# Fitting a nanobody to a ribonuclease P protein

A phenylalanine sits on a short, alanine-rich helix in our target, the protein component of ribonuclease P from a Legionellales bacterium. What should a nanobody place against that ring and the surface around it?

Target sequence: MTASYLREGFRFYNRLQRPTEFAAVFASNNKSSDEVFLFLARKNGTDIARLGVTVPKRHITKAVDRNRAKRIIRESFRLQKKKLKGMDVVVLVKKEINKNKSKYADALNRHWEKVTE

Starting nanobody: QVQLVESGGGSVQAGGSLRLSCAASGNGYSLDIVGWFRQGPGKEREGVASIFTSSGATYYTDSVKGRFTISQDNAKNTIYLQMNSLKPEDTAMYFCAGLSLPTSGSGGGNDYIYWGRGTQVTVSS

The two are predicted to dock like this:
């Protein structure tokens, strides 16, 4: 097998995959919300941070815009993975995200901080 | 939009049973996860039980395992919480909430978590 460079910092095991995992996070009382984002989080009993992202198709618009929102959230998650160790987090995007991604960096960081403490 | 309406709350003596219902209505949205939450006097809202509607997978918080059962009736668009062996500590306002996930290919409104208004459960000793 030729060596290939895997995408660093957001791997398959960093994704919420199983229905039971989502059900457990949903029953959590740990949340942070603003006009754009809803974060739900739960301790998962492991050393791994995991993320699920929801960007609804029906408000929408173009797949490129949904993919941009997911990318912004995943990039923010990658930078916080150490702090998020042992957490399962679901992020729900409640409305359209502006193309200027720096506008959301502080808001996302506040949410990560709130659900980790 | 999806509306969730809870019913079945009331007063009961310790050891008794109640069944809560959460009826979903709206313009054709699928809820992928439905959960029951409760908020006791002076306490934060806590999750009680949830069900992933497509597979039937369930979750229960430790304090209710073995006593509470979440179930669904797809024909009636209703989620139930059967509460047995009730204790005074179970006294709370009980809320139904629903979530649409991206992996199911559906979503709803500006908020993807829909909350009911709650139904009171009071357990006396």
């Amino acid at each position: 097998m030729t060596a290939s460079y895997l995408r660093e910092g957001f791997r398959f095991y960093n994704r919420l995959q199983r229905p039971t995992e989502f059900a457990a996070v949903f029953a959590s009382n740990n949340k942070s919300s603003d006009e754009v984002f809803l974060f739900l989080a739960r301790k998962n009993g492991t050393d791994i941070a995991r993320l699920g992202v929801t960007v609804p198709k029906r408000h929408i618009t173009k797949a490129v815009d949904r993919n941009r929102a997911k990318r912004i959230i995943r990039e923010s998650f990658r930078l916080q993975k150490k702090k998020l160790k042992g957490m399962d987090v679901v992020v729900l995007v409640k409305k359209e995200i502006n193309k200027n991604k720096s506008k959301y960096a502080d808001a996302l960081n506040r949410h990560w901080e709130k659900v980790t403490e | 939009q999806v509306q969730l309406v809870e019913s079945g709350g009331g007063s009961v003596q310790a050891g008794g049973s109640l069944r809560l219902s959460c009826a979903a209505s709206g313009n054709g949205y699928s809820l992928d996860i439905v959960g029951w939450f409760r908020q006791g006097p002076g306490k934060e809202r806590e999750g009680v039980a949830s069900i992933f509607t497509s597979s039937g997978a369930t979750y229960y918080t430790d304090s209710v395992k073995g006593r509470f059962t979440i179930s669904q009736d797809n024909a009636k668009n209703t989620i139930y919480l059967q509460m047995n062996s009730l204790k005074p500590e179970d006294t709370a306002m009980y809320f139904c909430a629903g979530l649409s996930l991206p992996t199911s290919g559906s979503g709803g409104g500006n908020d993807y978590i829909y909350w009911g208004r709650g139904t009171q459960v009071t357990v006396s000793s």

Every structure and binding outcome here comes from a computer model, and none is measured. Numbering runs sequentially along each chain and follows no antibody scheme.

The phenylalanine is the target's Phe26, on a helix that includes Pro19, Phe22, Ala23 and Ala27. Nearby, target strands carry Leu38, Arg42 and Leu92, and loops carry Arg58 and Lys94. Each variant changes the binder and is compared with the parent, the best design so far.

## 1. Arginine in place of Gly35

Binder Gly35, in CDR1, just grazes target Phe26. How does an arginine here change binding?

Prediction: It erodes binding, and the parent stays.

The model cannot place this variant with confidence. A long, charged side chain probably fits poorly so close to the hydrophobic ring.

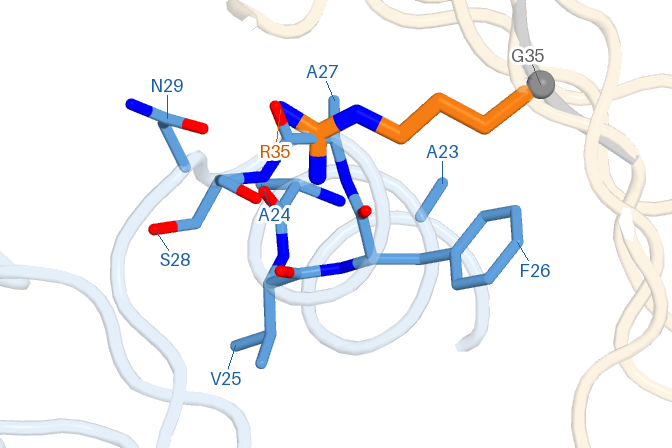
Arginine in place of Gly35, laid onto the parent's pose near target Phe26 and Ala27, with the old residue gray, the new one orange and the target's residues blue. Here and below, any dashes link polar atoms that lie close in one sampled model; the discussion ignores those that don't recur across predictions.

## 2. Tyrosine in place of Gly35

The same glycine, lightly touching target Phe26, now becomes aromatic. Should we worry about binding?

Prediction: Yes, binding is expected to worsen, so the glycine remains.

Again no reliable pose emerges. Since a charged chain and an aromatic ring both lose, lack of room is the likeliest explanation.

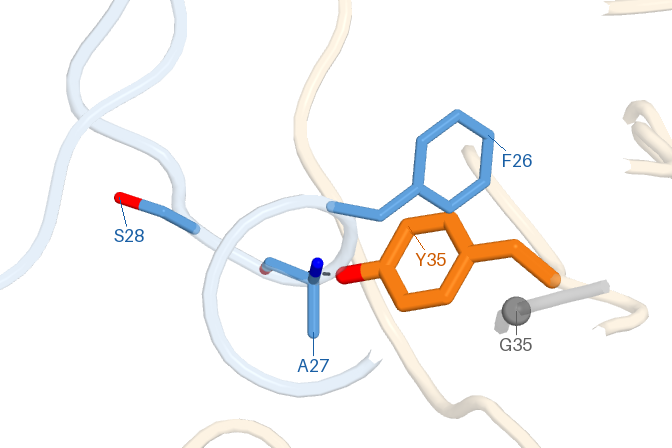
Tyrosine in place of Gly35, with target Phe26, Ala27 and Ser28.

## 3. Leucine in place of Ala57

Binder Ala57, in CDR2, rests against target Pro19. Which way does binding move with leucine?

Prediction: Downward. Modelled binding deteriorates, and we keep the parent.

The variant's position on the target is uncertain. Leucine's branched chain may overfill a space that suits a methyl group.

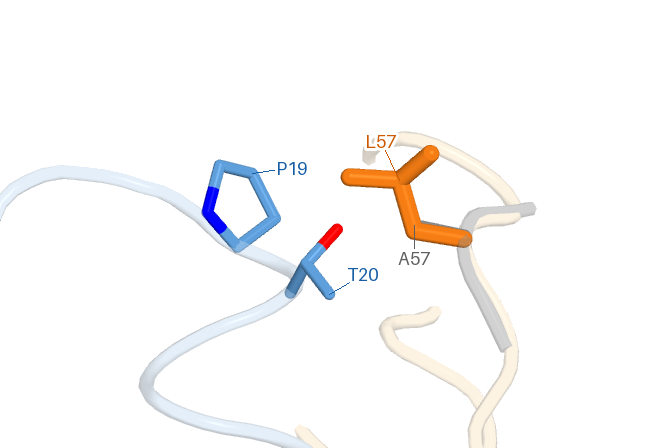
Leucine in place of Ala57, laid onto the parent's pose beside target Pro19 and Thr20.

## 4. Serine in place of Asp111

Binder Asp111, in CDR3, has no lasting contact with the target. Does serine improve on the parent?

Prediction: No, computed binding declines, and the aspartate stays.

The model finds no dependable pose, and the contacts do not explain why. Perhaps the negative charge helps near this basic target.

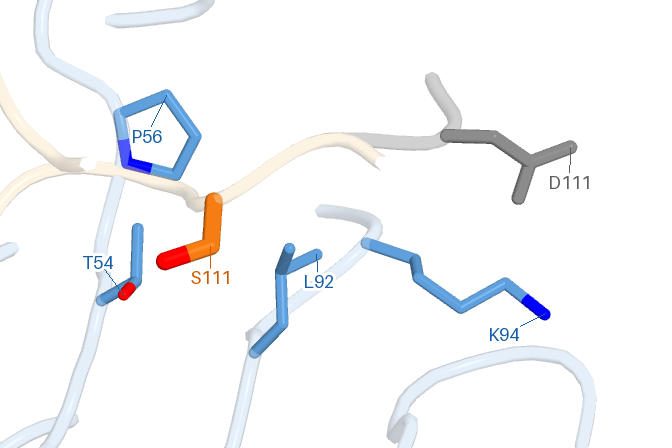
Serine in place of Asp111, laid onto the parent's pose, with target Pro56, Leu92 and Lys94.

## 5. Aspartate in place of Ser50

Binder Ser50, in CDR2, lies against target Ala23 and hydrogen-bonds to its backbone. What would you expect from aspartate?

Prediction: Expect weaker binding. The swap is dropped.

No trustworthy arrangement appears. Serine can donate a hydrogen bond to a backbone carbonyl, whereas charged aspartate cannot, and burying its charge against the helix is probably costly.

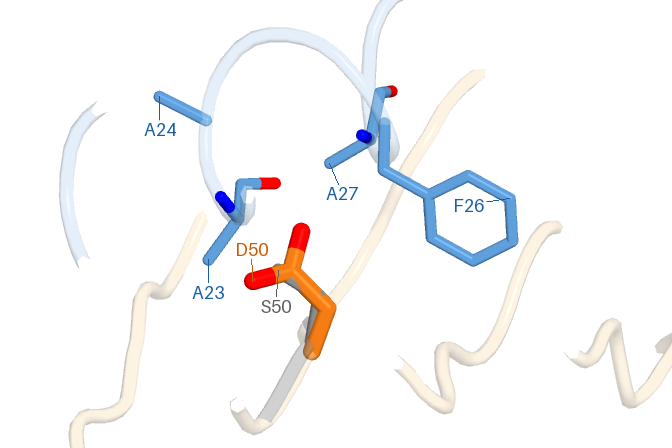
Aspartate in place of Ser50, laid onto the parent's pose near target Ala23 and Phe26.

## 6. Leucine in place of Ala97 and tyrosine in place of Gly108

In the binder's CDR3, Ala97 brushes target Phe26 and Gly108 brushes target Arg58. What does enlarging both do?

Prediction: It weakens modelled binding, and neither swap is kept.

The pose is uncertain here too. Either side chain could crowd the interface, but we cannot assign the loss to one of them.

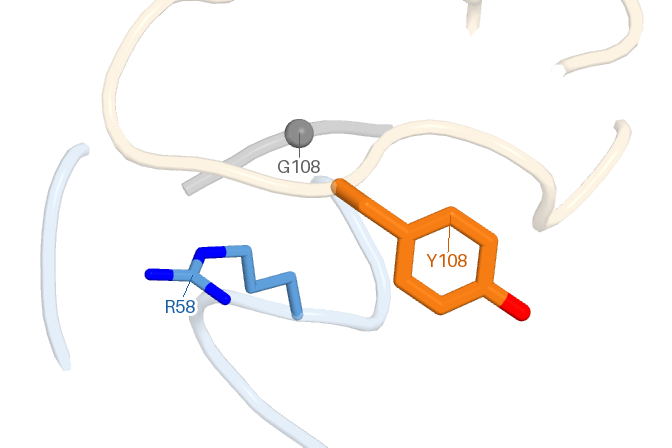
Tyrosine in place of Gly108, with target Arg58.

## 7. Tyrosine in place of Phe52 and serine in place of Ala97

Binder Phe52, in CDR2, leans on target Pro19, while binder Ala97 skims target Phe26. Might adding a hydroxyl to each wreck binding?

Prediction: No, the pair should enhance it. This variant becomes the parent.

Tyr52 keeps target Pro19 and also reaches target Phe22, while Ser97 still only skims the Phe26 ring. Binder Phe37, in the framework, gains contact with target Asn29. Broader coverage of the helix may explain the gain, though neither swap can take the credit alone.

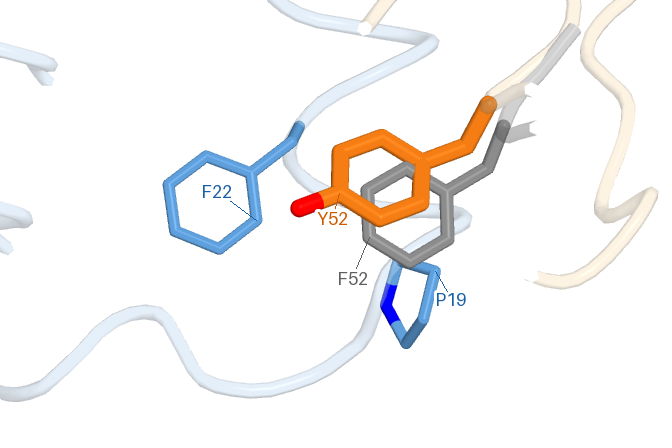
Tyrosine in place of Phe52, with target Pro19 and Phe22.

## 8. Glycine in place of Pro102

Binder Pro102, in CDR3, touches target Thr54 in the starting design but holds no steady contact in this parent. In which direction does glycine shift binding?

Prediction: Upward. Computed binding improves, and Gly102 is carried forward.

The glycine only grazes target Pro56 and Arg58. Elsewhere, binder Thr58 gains a backbone hydrogen bond to target Thr20. Removing proline's rigid ring may let the loop relax and the whole nanobody sit better.

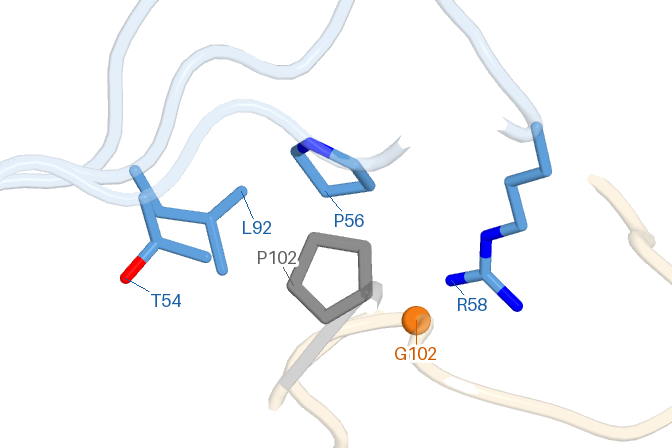
Glycine in place of Pro102, with target Thr54, Pro56 and Arg58.

## 9. Proline in place of Tyr112

Binder Tyr112, in CDR3, lies against target His59, Leu92 and Lys94 and hydrogen-bonds to the histidine. Does proline do better?

Prediction: Yes, modelled binding improves, giving us a new parent.

Pro112 settles against target Leu38 and Leu92. Binder Asp111 gains a hydrogen bond to target Ser33 and a salt bridge with target Lys94, and binder Ile113 meets target Phe26. The benefit may come from repositioning these neighbours, which would make it depend on the rest of the loop.

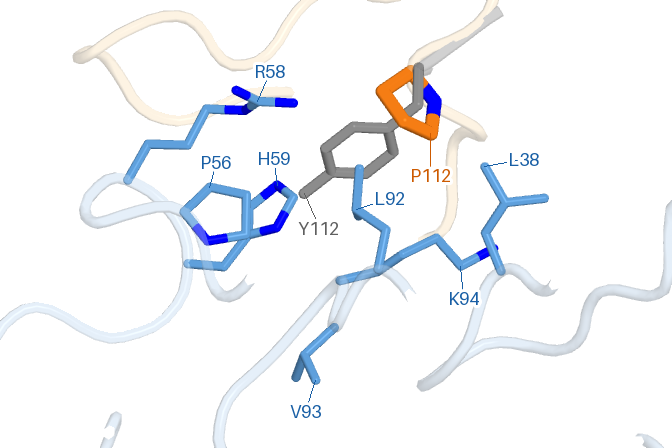
Proline in place of Tyr112, with target Leu38, His59, Leu92 and Lys94.

## 10. Aspartate in place of Ser100

Binder Ser100, in CDR3, has no regular partner on the target. What do you expect from a negative charge here?

Prediction: Expect stronger binding. Asp100 joins the parent.

It forms a salt bridge with target Arg58, and binder Pro112 picks up target Lys94. Binder Leu101 loses its packing on target Leu92, and binder Asp111 lets go of target Ser33 and Lys94. The new charge pair apparently outweighs these losses.

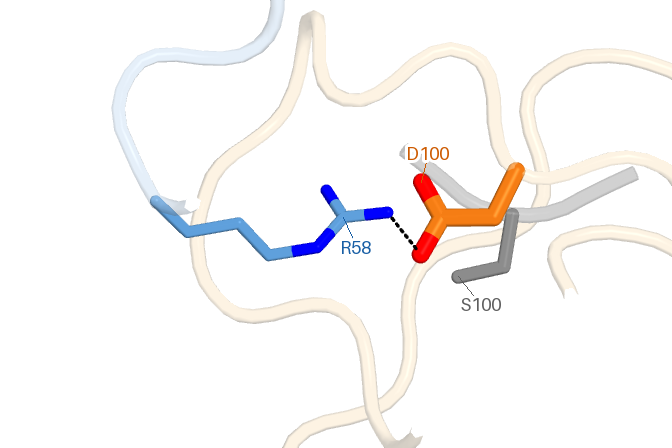
Aspartate in place of Ser100, with target Arg58.

## 11. Tyrosine in place of Leu99

Binder Leu99, in CDR3, presses against target Phe26. How does an aromatic ring here change binding?

Prediction: It sharply erodes computed binding, so the leucine stays.

Tyr99 still meets target Phe26, but binder Ile33, Phe37 and Tyr52 lose target Ala23, Asn29 and Phe22, respectively. The larger ring seems to wedge the nanobody away from the helix.

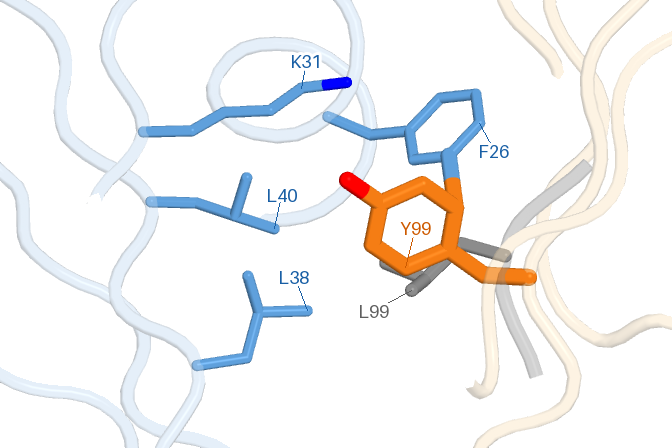
Tyrosine in place of Leu99, with target Phe26, Leu38 and Leu40.

## 12. Serine in place of Ile113

Binder Ile113, in CDR3, now rests on target Leu38. Is a small polar residue cause for concern?

Prediction: Yes, binding is predicted to worsen, and the parent stands.

Ser113 makes no lasting contact. Binder Ile33 also loses target Ala23, and binder Ser97 loses the packing it has by now on target Phe26. Isoleucine's hydrophobic bulk probably braces this side of the interface.

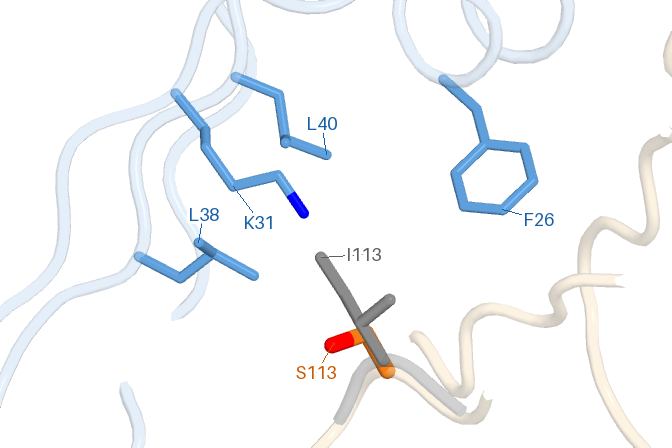
Serine in place of Ile113, with target Phe26, Leu38 and Leu40.

## 13. Glycine in place of Leu101

Binder Leu101, in CDR3, lightly touches target Phe22, Thr54, Pro56 and Leu92. Which way does binding go without its side chain?

Prediction: Downward. Modelled binding deteriorates, and Leu101 is retained.

Gly101 grazes target Thr54, Pro56, Arg58 and Leu92 but misses Phe22, while binder Ile113 regains target Phe26. These small shifts explain little. Leucine may fill space loosely, or a glycine next to binder Gly102 may leave the loop too floppy.

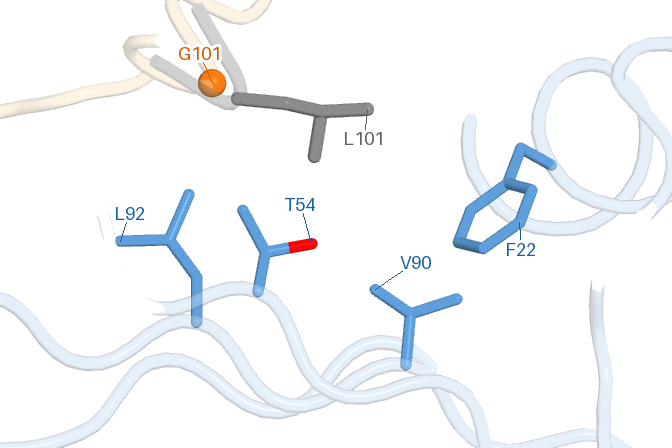
Glycine in place of Leu101, with target Phe22, Thr54 and Leu92.

## 14. Tyrosine in place of Pro112

Binder Pro112 now sits against target Leu92 and Lys94. Does restoring the original tyrosine improve on the parent?

Prediction: No, computed binding is about on a par. The proline stays.

Tyr112 touches the same residues and hydrogen-bonds to target His59 and the backbone of target Lys94, with no clear benefit. Proline's earlier edge thus seems to depend on context: with Asp100 in the binder, either ring serves.

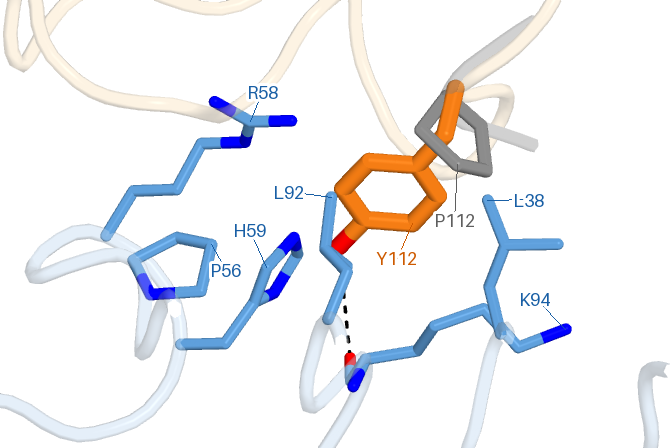
Tyrosine in place of Pro112, with target His59, Leu92 and Lys94.

## 15. Glutamine in place of Tyr59

Binder Tyr59, in CDR2, covers target Ala23, Ala24, Ala27 and Arg42, and hydrogen-bonds to the arginine. What would you expect from glutamine?

Prediction: Expect much weaker binding. We keep the tyrosine.

Gln59 holds on to target Ala23 and Ala24 but loses Ala27 and Arg42. It evidently cannot match a flat ring that lies across the alanines and presents a hydroxyl at its tip.

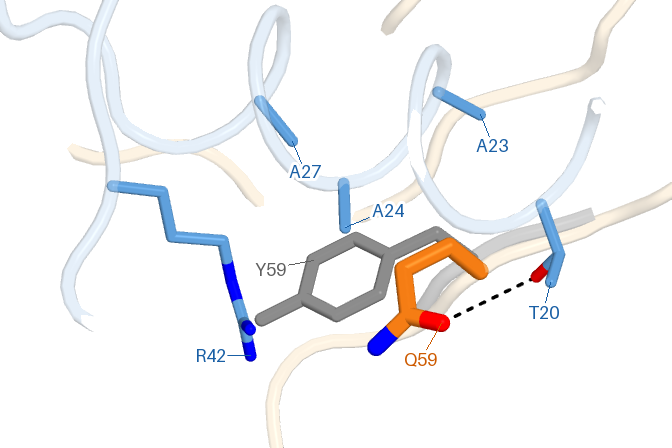
Glutamine in place of Tyr59, with target Ala23, Ala24, Ala27 and Arg42.

## 16. Leucine in place of Tyr52

Binder Tyr52 spans target Pro19 and Phe22. What does leucine do to binding?

Prediction: It weakens modelled binding, and the parent is unchanged.

Leu52 touches target Pro19 alone, as the original phenylalanine does. Tyrosine's longer reach probably lets it meet target Phe22 as well.

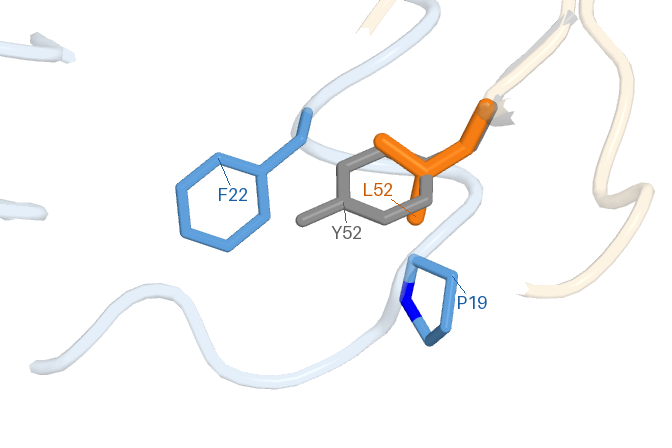
Leucine in place of Tyr52, with target Pro19 and Phe22.

## What this target wants

The best design is variant 10, which carries Tyr52, Ser97, Asp100, Gly102 and Pro112. Its modelled interface is confident, and it is predicted to bind far better than the starting nanobody.

Final nanobody: QVQLVESGGGSVQAGGSLRLSCAASGNGYSLDIVGWFRQGPGKEREGVASIYTSSGATYYTDSVKGRFTISQDNAKNTIYLQMNSLKPEDTAMYFCSGLDLGTSGSGGGNDPIYWGRGTQVTVSS

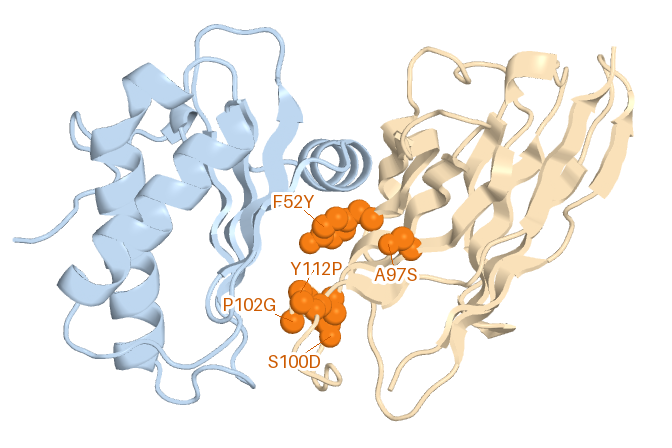
The whole final complex, with the target pale blue, the binder pale orange and the side chains that differ from the start as orange spheres.

The predictions favor a close, largely hydrophobic fit over the target's helix. Binder Ile33, Phe37, Ser97 and Leu99 surround target Phe26, with leucine much preferred to tyrosine at 99. Binder tyrosines flank them, Tyr52 over target Pro19 and Phe22, and Tyr59 across the alanines to target Arg42. Binder Gly35, Ser50 and Ala57 appear best kept small, with the serine hydrogen-bonding to the backbone of target Ala23.

In the binder's CDR3, the predictions favor an aspartate at 100 to pair with target Arg58, a flexible glycine at 102, and hydrophobic side chains at 101 and 113, the latter against target Leu38. Binder position 112 accepts proline or tyrosine against target Leu92 and Lys94, and aspartate is preferred to serine at 111. They argue against adding bulk or charge where the binder already lies close to the helix, and against trimming the side chains that reach across it.